# Substitutions at the interface of a minibinder and a *Theileria orientalis* protein

The binder covered a largely helical surface of the ribosomal protein/NADH dehydrogenase domain-containing protein of *Theileria orientalis*, where hydrophobic side chains lay among charged and polar ones. All structures and binding effects described here were computed, not measured.

Target sequence: MIHPRRLDRIIHASPLSLKYISKVTLRFSNENKLAKSFVRDYFPLMAHENPHIQFHNKCVENKPEHCVIHLEDGSSRVFNLRFYLYPQQLMQRILDLNDD

Starting minibinder, 81 residues: SEEEYERAKKNGIYIFSREKPGYEVKAYYDPKTGTLYIFIRDKKKPRNILLLLPIPKSELAKLIPHVKNPEVKKRLEKVLQ

The two are predicted to dock like this:
């Protein structure tokens, strides 16, 4: 179910607004095309729309690959990258987390 | 997908669009599927759909009262008639 104010924000403000997120950390191997595509296509747009967010990426080998989202209240959420086929899916999860 | 965008653009009713640095927003209502499709498109790679948000008619009816833009609200109310 889409939060009512989300549609209004898309129409009038920014569909990529992430008001409640403070930090995004991506850990992935050099062979993870989904993660590389996400950094290339999404990080610049997210950073432009949300100058308060710190973005980090880290190349790892033979370790779990995940995206850690840090919220403004100090909590965090971990998304395992293996569960996503397309970078759009990861972006949607991040937007859902911010709007919840 | 790009194919869903081209279909929605060809067959759908225009609702709104917005231009932003780096991306654009296009929204079309498809009466055959009863669904509002909102596309976030990458300006550098126009065939790259960054986000697709499908909103079925039943959900859309609940959301329209919260829409502040009167022209967009009127268009949405019209497609739900």
């Amino acid at each position: 179910m889409i939060h009512p104010r989300r549609l209004d924000r898309i129409i009038h403000a920014s569909p990529l607004s992430l008001k409640y997120i403070s930090k995004v950390t991506l850990r992935f191997s050099n062979e993870n095309k989904l993660a590389k595509s996400f950094v290339r296509d999404y990080f610049p747009l997210m950073a432009h729309e949300n100058p308060h967010i710190q973005f980090h990426n880290k190349c790892v080998e033979n370790k779990p690959e995940h995206c850690v989202i840090h919220l403004e209240d100090g909590s965090s959420r971990v998304f395992n990258l293996r569960f996503y086929l397309y970078p759009q899916q990861l972006m949607q999860r991040i937007l859902d987390l911010n709007d919840d | 997908s790009e194919e869903e965008y081209e279909r929605a653009k060809k067959n759908g009713i225009y609702i709104f669009s917005r231009e932003k640095p780096g991306y654009e927003v296009k929204a079309y209502y498809d009466p055959k599927t009863g669904t509002l499709y909102i596309f976030i498109r990458d300006k550098k790679k126009p065939r790259n759909i960054l986000l697709l948000l499908p909103i079925p008619k039943s959900e859309l009816a609940k959301l329209i009262p919260h829409v502040k833009n009167p022209e967009v609200k009127k268009r949405l109310e019209k497609v739900l008639q």

Each variant was compared with its parent sequence, the best design up to that point.

## R to F at position 18, G to W at position 22

Binder R18, on strand 1, lay against target I11 and H12 and hydrogen-bonded to their backbone, while loop residue G22 grazed target L45. The variant roughly kept its predicted affinity and was not retained. F18 met target I10, A13 and P15, and W22 met L45 and H48, so added packing may have offset the lost hydrogen bonds.

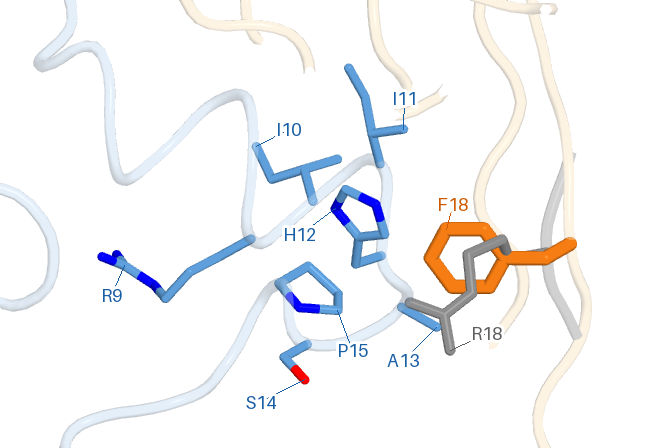
R to F at position 18 near target I10 to P15, with the old side chain gray, the new orange and target residues blue. The close-ups each come from a single predicted structure, whose polar contacts are dashed; a bond that most other predictions lack is treated as absent in the text.

## F to Y at position 16, D to E at 42, L to Q at 51

On the binder's strands, F16 touched target I10 and I11, D42 lay near target D41, and L51 rested on target M91 and L95. With these substitutions, predicted affinity was lower, and the parent sequence stood. No reliable complex emerged, but adding polarity at two hydrophobic contacts was a plausible cause.

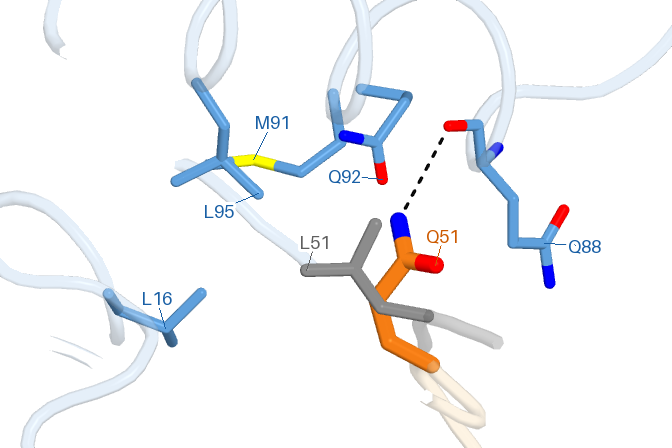
L to Q at position 51, with target M91, Q92 and L95.

## K to Y at position 20, V to S at 25, L to E at 51

Binder strand residues K20 and V25 only brushed the target, whereas L51 covered target M91 and L95. The predicted effect on affinity was strongly detrimental, and the variant was discarded. It could not be placed with confidence. Both variants with a polar residue at 51 had suffered, suggesting a need for hydrophobicity there, although neither isolated that substitution.

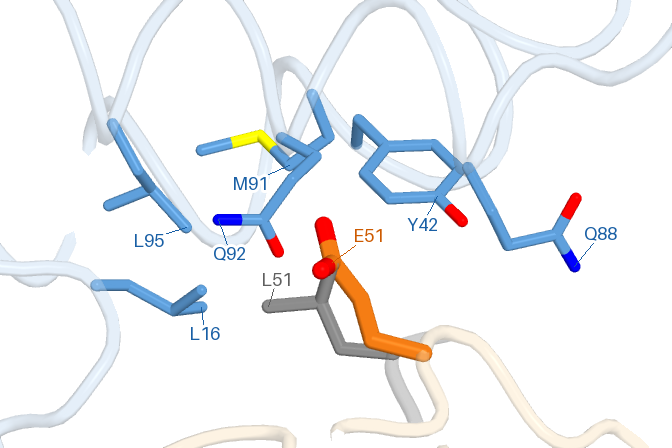
L to E at position 51, overlaid on the earlier pose beside target M91 and L95.

## Y to E at position 23

Binder Y23, on strand 2, lay across target P15, L16 and L45 and hydrogen-bonded to E49. The substitution greatly reduced predicted affinity and was dropped. Although the binding geometry was uncertain, glutamate probably gave up the ring's packing and brought a negative charge toward target E49.

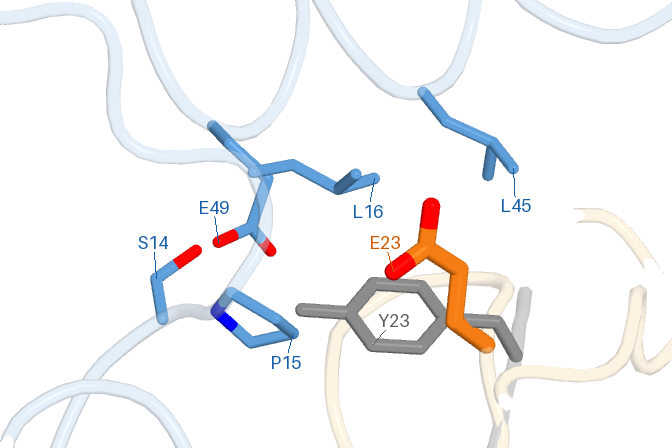
Y to E at position 23, overlaid on the earlier pose beside target P15, L16, L45 and E49.

## N to R at position 48, K to N at 68

In the binder's loops, N48 hydrogen-bonded to target D41, and K68 held target D8 through its backbone. The variant kept about the same computed affinity and was not adopted. R48 formed a salt bridge with D41, and N68 added a hydrogen bond to D8. Repulsion from target R40 and lost contact between binder N69 and target H12 may have cancelled these gains.

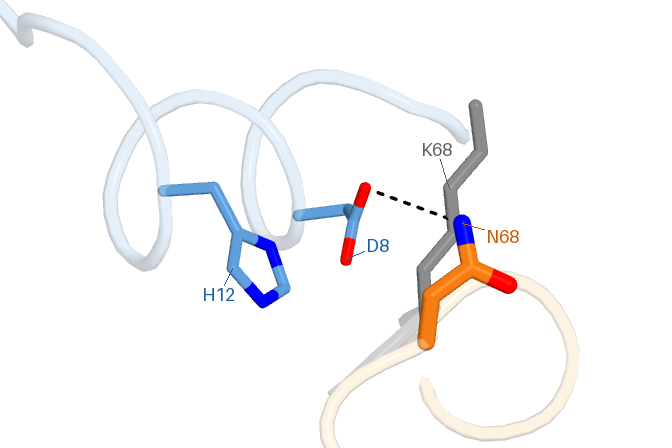
K to N at position 68, with target D8 and H12.

## K to L at position 62, K to R at 68

Binder K62, on helix 2, skimmed target M1, while K68 lay against target D8. With both replaced, predicted affinity was essentially unchanged, and the parent sequence remained. L62 scarcely reached target I2. R68 made a salt bridge with D8, perhaps worth little because charged groups must shed water to pair.

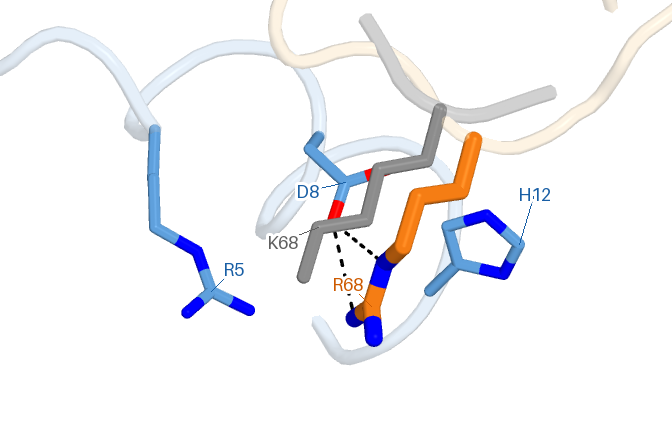
K to R at position 68, with target R5, D8 and H12.

## I to V at position 49, P to A at 54, E to V at 59

The backbone of binder loop residue I49 bonded to target Q88, while P54 on strand 4 and E59 on helix 2 grazed target I2. No appreciable effect on affinity was predicted, and the variant was set aside. V49 and A54 made no steady contact, and V59 stayed marginal, suggesting that the original side chains contributed little.

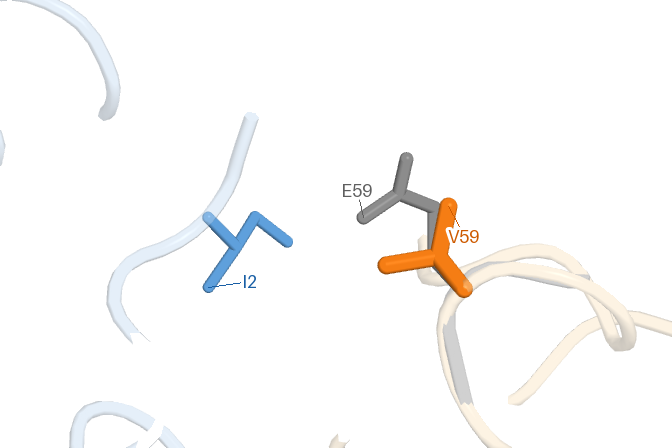
E to V at position 59 near target I2, with the old binder overlaid on the new pose.

## R to K at position 18, K to Y at 68

Binder R18 bonded to the backbone of target I11 and H12, and K68 contacted target D8. The substitutions were about neutral for predicted affinity and were not kept. K18 bonded to the backbone of target I11 and A13, apparently standing in for arginine. Y68 lost the backbone bond to target D8 but lay against D8 and H12.

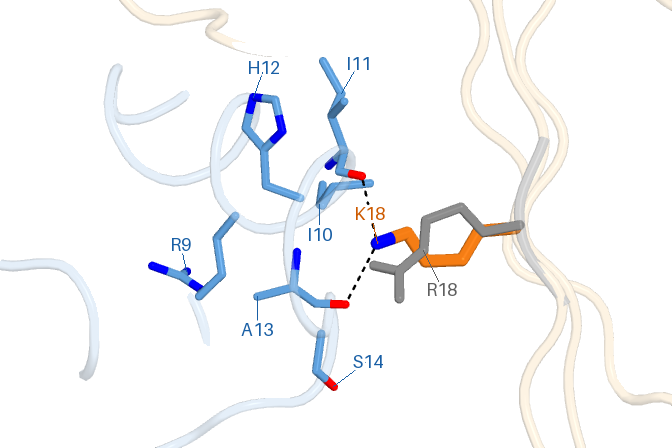
R to K at position 18, with target I11, H12 and A13.

## R to K at position 18, E to F at 59, A to K at 61

Binder R18 engaged target I11 and H12; on helix 2, E59 was peripheral and A61 had no stable contact. This variant also roughly kept its predicted affinity, leaving the parent sequence in place. K18 bonded to the backbone of target I11, H12 and A13, again suggesting that either basic residue served. Neither F59 nor K61 engaged the target steadily.

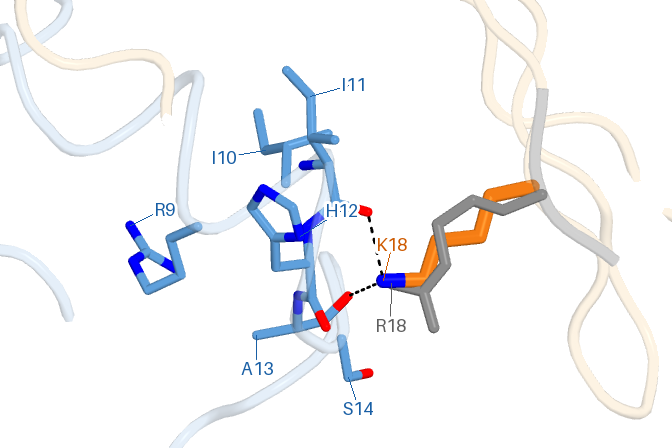
R to K at position 18, beside target R9 to S14.

## L to Y at position 53

Binder L53, on strand 4, touched only target I2. Once tyrosine was in the sequence, predicted affinity was much higher, and this variant became the parent sequence. Y53 retained I2, extended to target R6, I10 and Q92, and hydrogen-bonded to R6 and Q92. The gain belonged to this substitution alone, probably because a broad ring with a polar tip suited a site of mixed character.

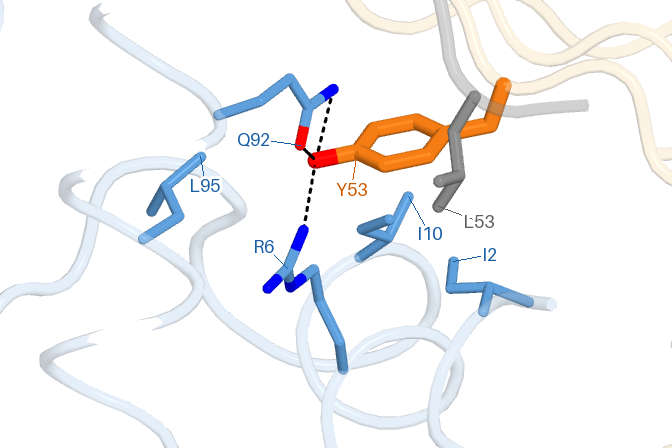
L to Y at position 53, with target I2, R6, I10 and Q92.

## L to P at position 50, Y to I at 53, E to Y at 59

Binder L50, on strand 4, touched target Y42 and L45 and made a backbone bond to Y42. Y53 bridged target R6 and Q92, and E59 now touched target M1. The computed effect on affinity was severely detrimental, so the parent sequence stood. No dependable pose was found. Isoleucine lacks tyrosine's hydroxyl and reach, and proline can disrupt a strand, so either could have contributed.

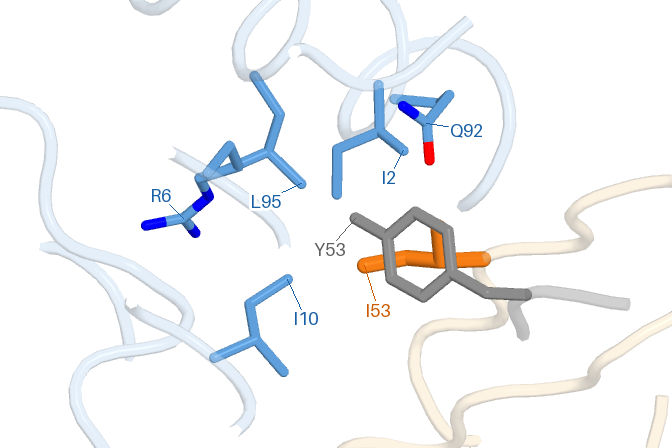
Y to I at position 53, with target I2, R6, I10 and Q92.

## Y to S at position 23, E to K at 59, K to R at 68

Binder Y23 covered target P15, L16, L45 and E49, E59 touched target M1, and K68 now only brushed target D8 and H12. The substitutions sharply reduced predicted affinity and were rejected. S23 still bonded to E49, K59 still touched M1, and R68 paired with D8. The missing aromatic packing was therefore the likeliest cause, consistent with the earlier glutamate variant.

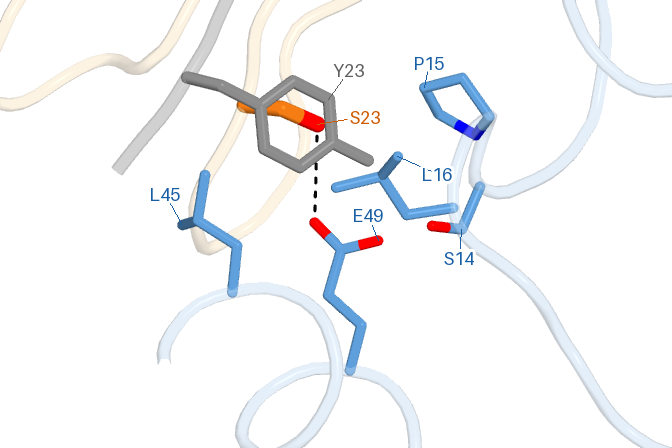
Y to S at position 23, with target P15, L16, L45 and E49.

## A to K at position 61, V to I at 67, K to S at 68

Binder A61 made no steady contact, loop residue V67 touched target I11, and K68 lay loosely by target D8 and H12. The variant gained predicted affinity, and all three substitutions were carried forward. I67 reached both L7 and I11 of the target, S68 hydrogen-bonded to D8 and H12, and K61 remained unengaged. The two loop substitutions seemed the likelier contributors, although neither was tested alone.

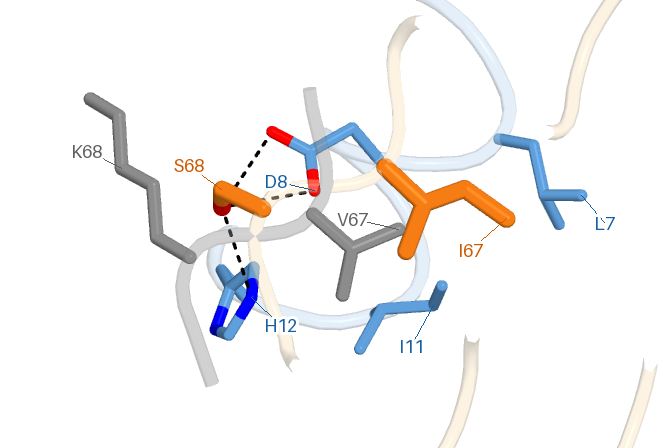
V to I at position 67 and K to S at position 68, with target L7, D8, I11 and H12.

## I to R at position 40, I to K at 67

Binder I40, on strand 3, rested on target L16, and I67 on target L7 and I11. With both substitutions present, predicted affinity was far lower, and the variant was dropped. The complex could not be modelled confidently. Placing charges against hydrophobic patches was probably costly, though the two effects could not be separated.

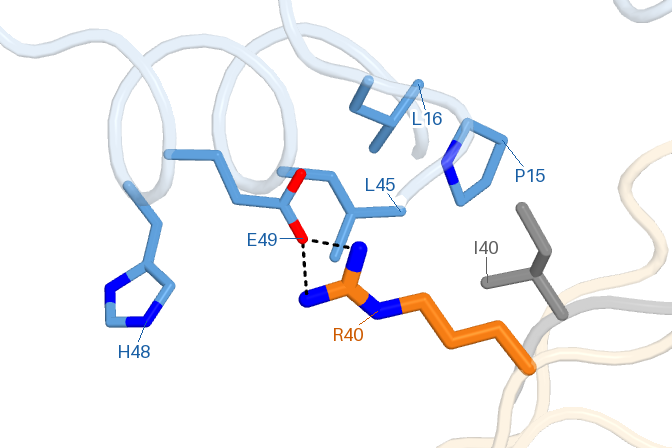
I to R at position 40, with target P15, L16 and L45.

## R to I at position 18, K to R at 45, L to M at 50

Binder R18 bonded to the target backbone from I11 to A13, loop residue K45 bonded to that of R40, and L50 touched target D41 and Y42. The expected effect on affinity was detrimental, and the parent sequence was kept. I18 contacted only target I11, R45 grazed P44, and M50 reached L16, Y42 and L45. Lost hydrogen bonds may have mattered, although the F18 variant had tolerated their loss at 18, possibly through wider packing.

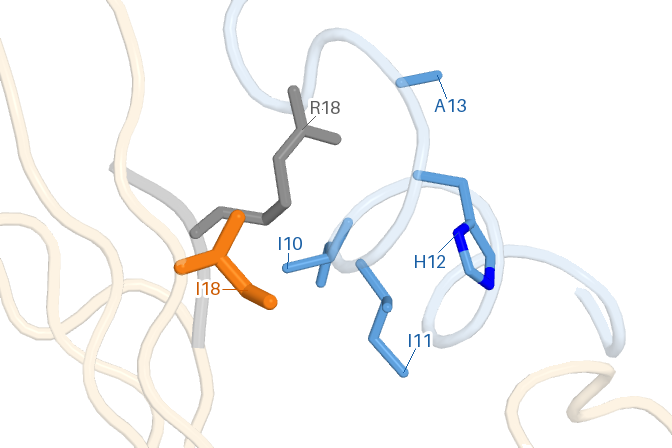
R to I at position 18, with target I10 to A13.

## L to I at position 52, I to M at 67

Binder L52, on strand 4, made a backbone bond to target Q92, while I67 covered target L7 and I11. The substitutions greatly reduced modelled affinity and were not retained. I52 had no steady contact, and M67 merely skimmed target D8 and I11. Branching at 52 may have shifted the strand, or flexible methionine may have fitted less well than valine and isoleucine.

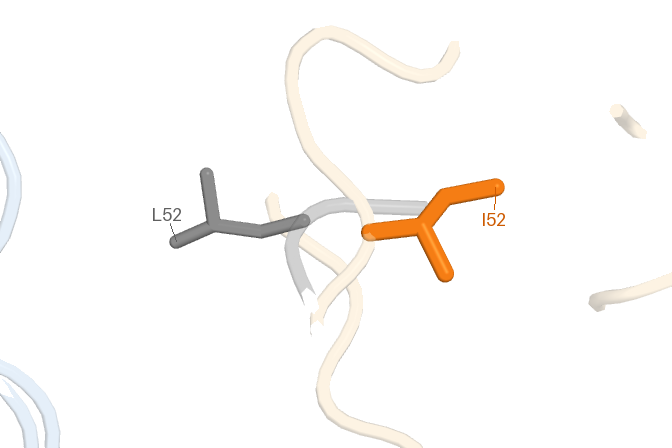
L to I at position 52, with the old binder overlaid on the new pose and no target residue near enough to draw.

## D to K at position 42, N to S at 69

Binder D42, on strand 3, touched target L45 in this parent sequence. Loop residue N69 lay against target I11 and H12, with a backbone bond to H12. The variant gained greatly in predicted affinity and became the parent sequence. K42 formed a salt bridge with target D41, despite nearby R40, whereas S69 hardly contacted the target. Charge reversal was the more evident explanation, since D42 had lain near D41 in the starting design, but it was not isolated.

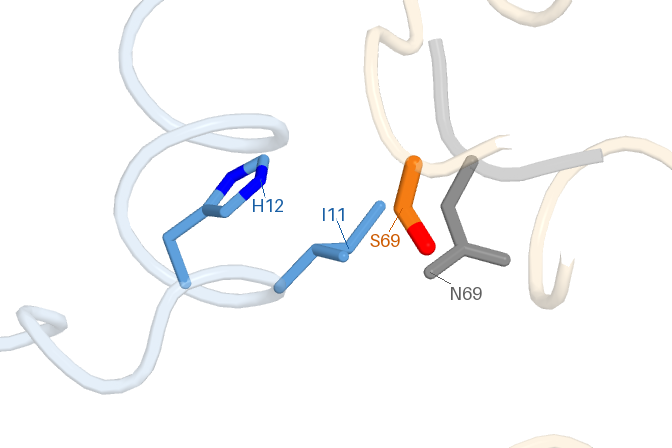
N to S at position 69, with target I11 and H12.

## The resulting design and the preferences of the target

This last variant was the best overall, with predicted binding far above that of the start. It carried the new residues K42, Y53, K61, I67, S68 and S69.

Final sequence: SEEEYERAKKNGIYIFSREKPGYEVKAYYDPKTGTLYIFIRKKKKPRNILLLYPIPKSELKKLIPHISSPEVKKRLEKVLQ

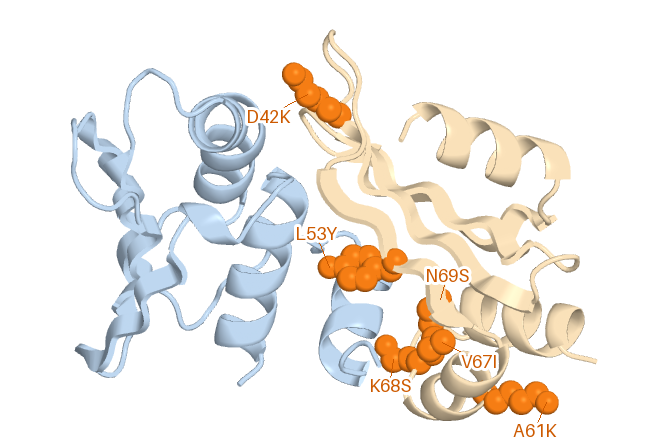
The final complex, with the target pale blue, the binder pale orange and side chains that differ from the start as orange spheres.

The predictions most clearly favored two binder tyrosines: Y23 over target P15, L16 and L45, bonded to E49, and Y53 among target I2, R6, I10 and Q92. Combined substitutions also supported aliphatic side chains at binder positions 40, 50 and 51, isoleucine at 67 against target L7 and I11, and lysine at 42 facing target D41. Position 18 accepted a basic hydrogen-bond donor or, alongside W22, phenylalanine. Position 68 was tolerant, with serine able to bond to both D8 and H12 of the target.

The predictions disfavored losing either tyrosine ring and placing polar or charged groups at the hydrophobic contacts. With less certainty, they also argued against isoleucine at 18 or 52, proline at 50 and methionine at 67.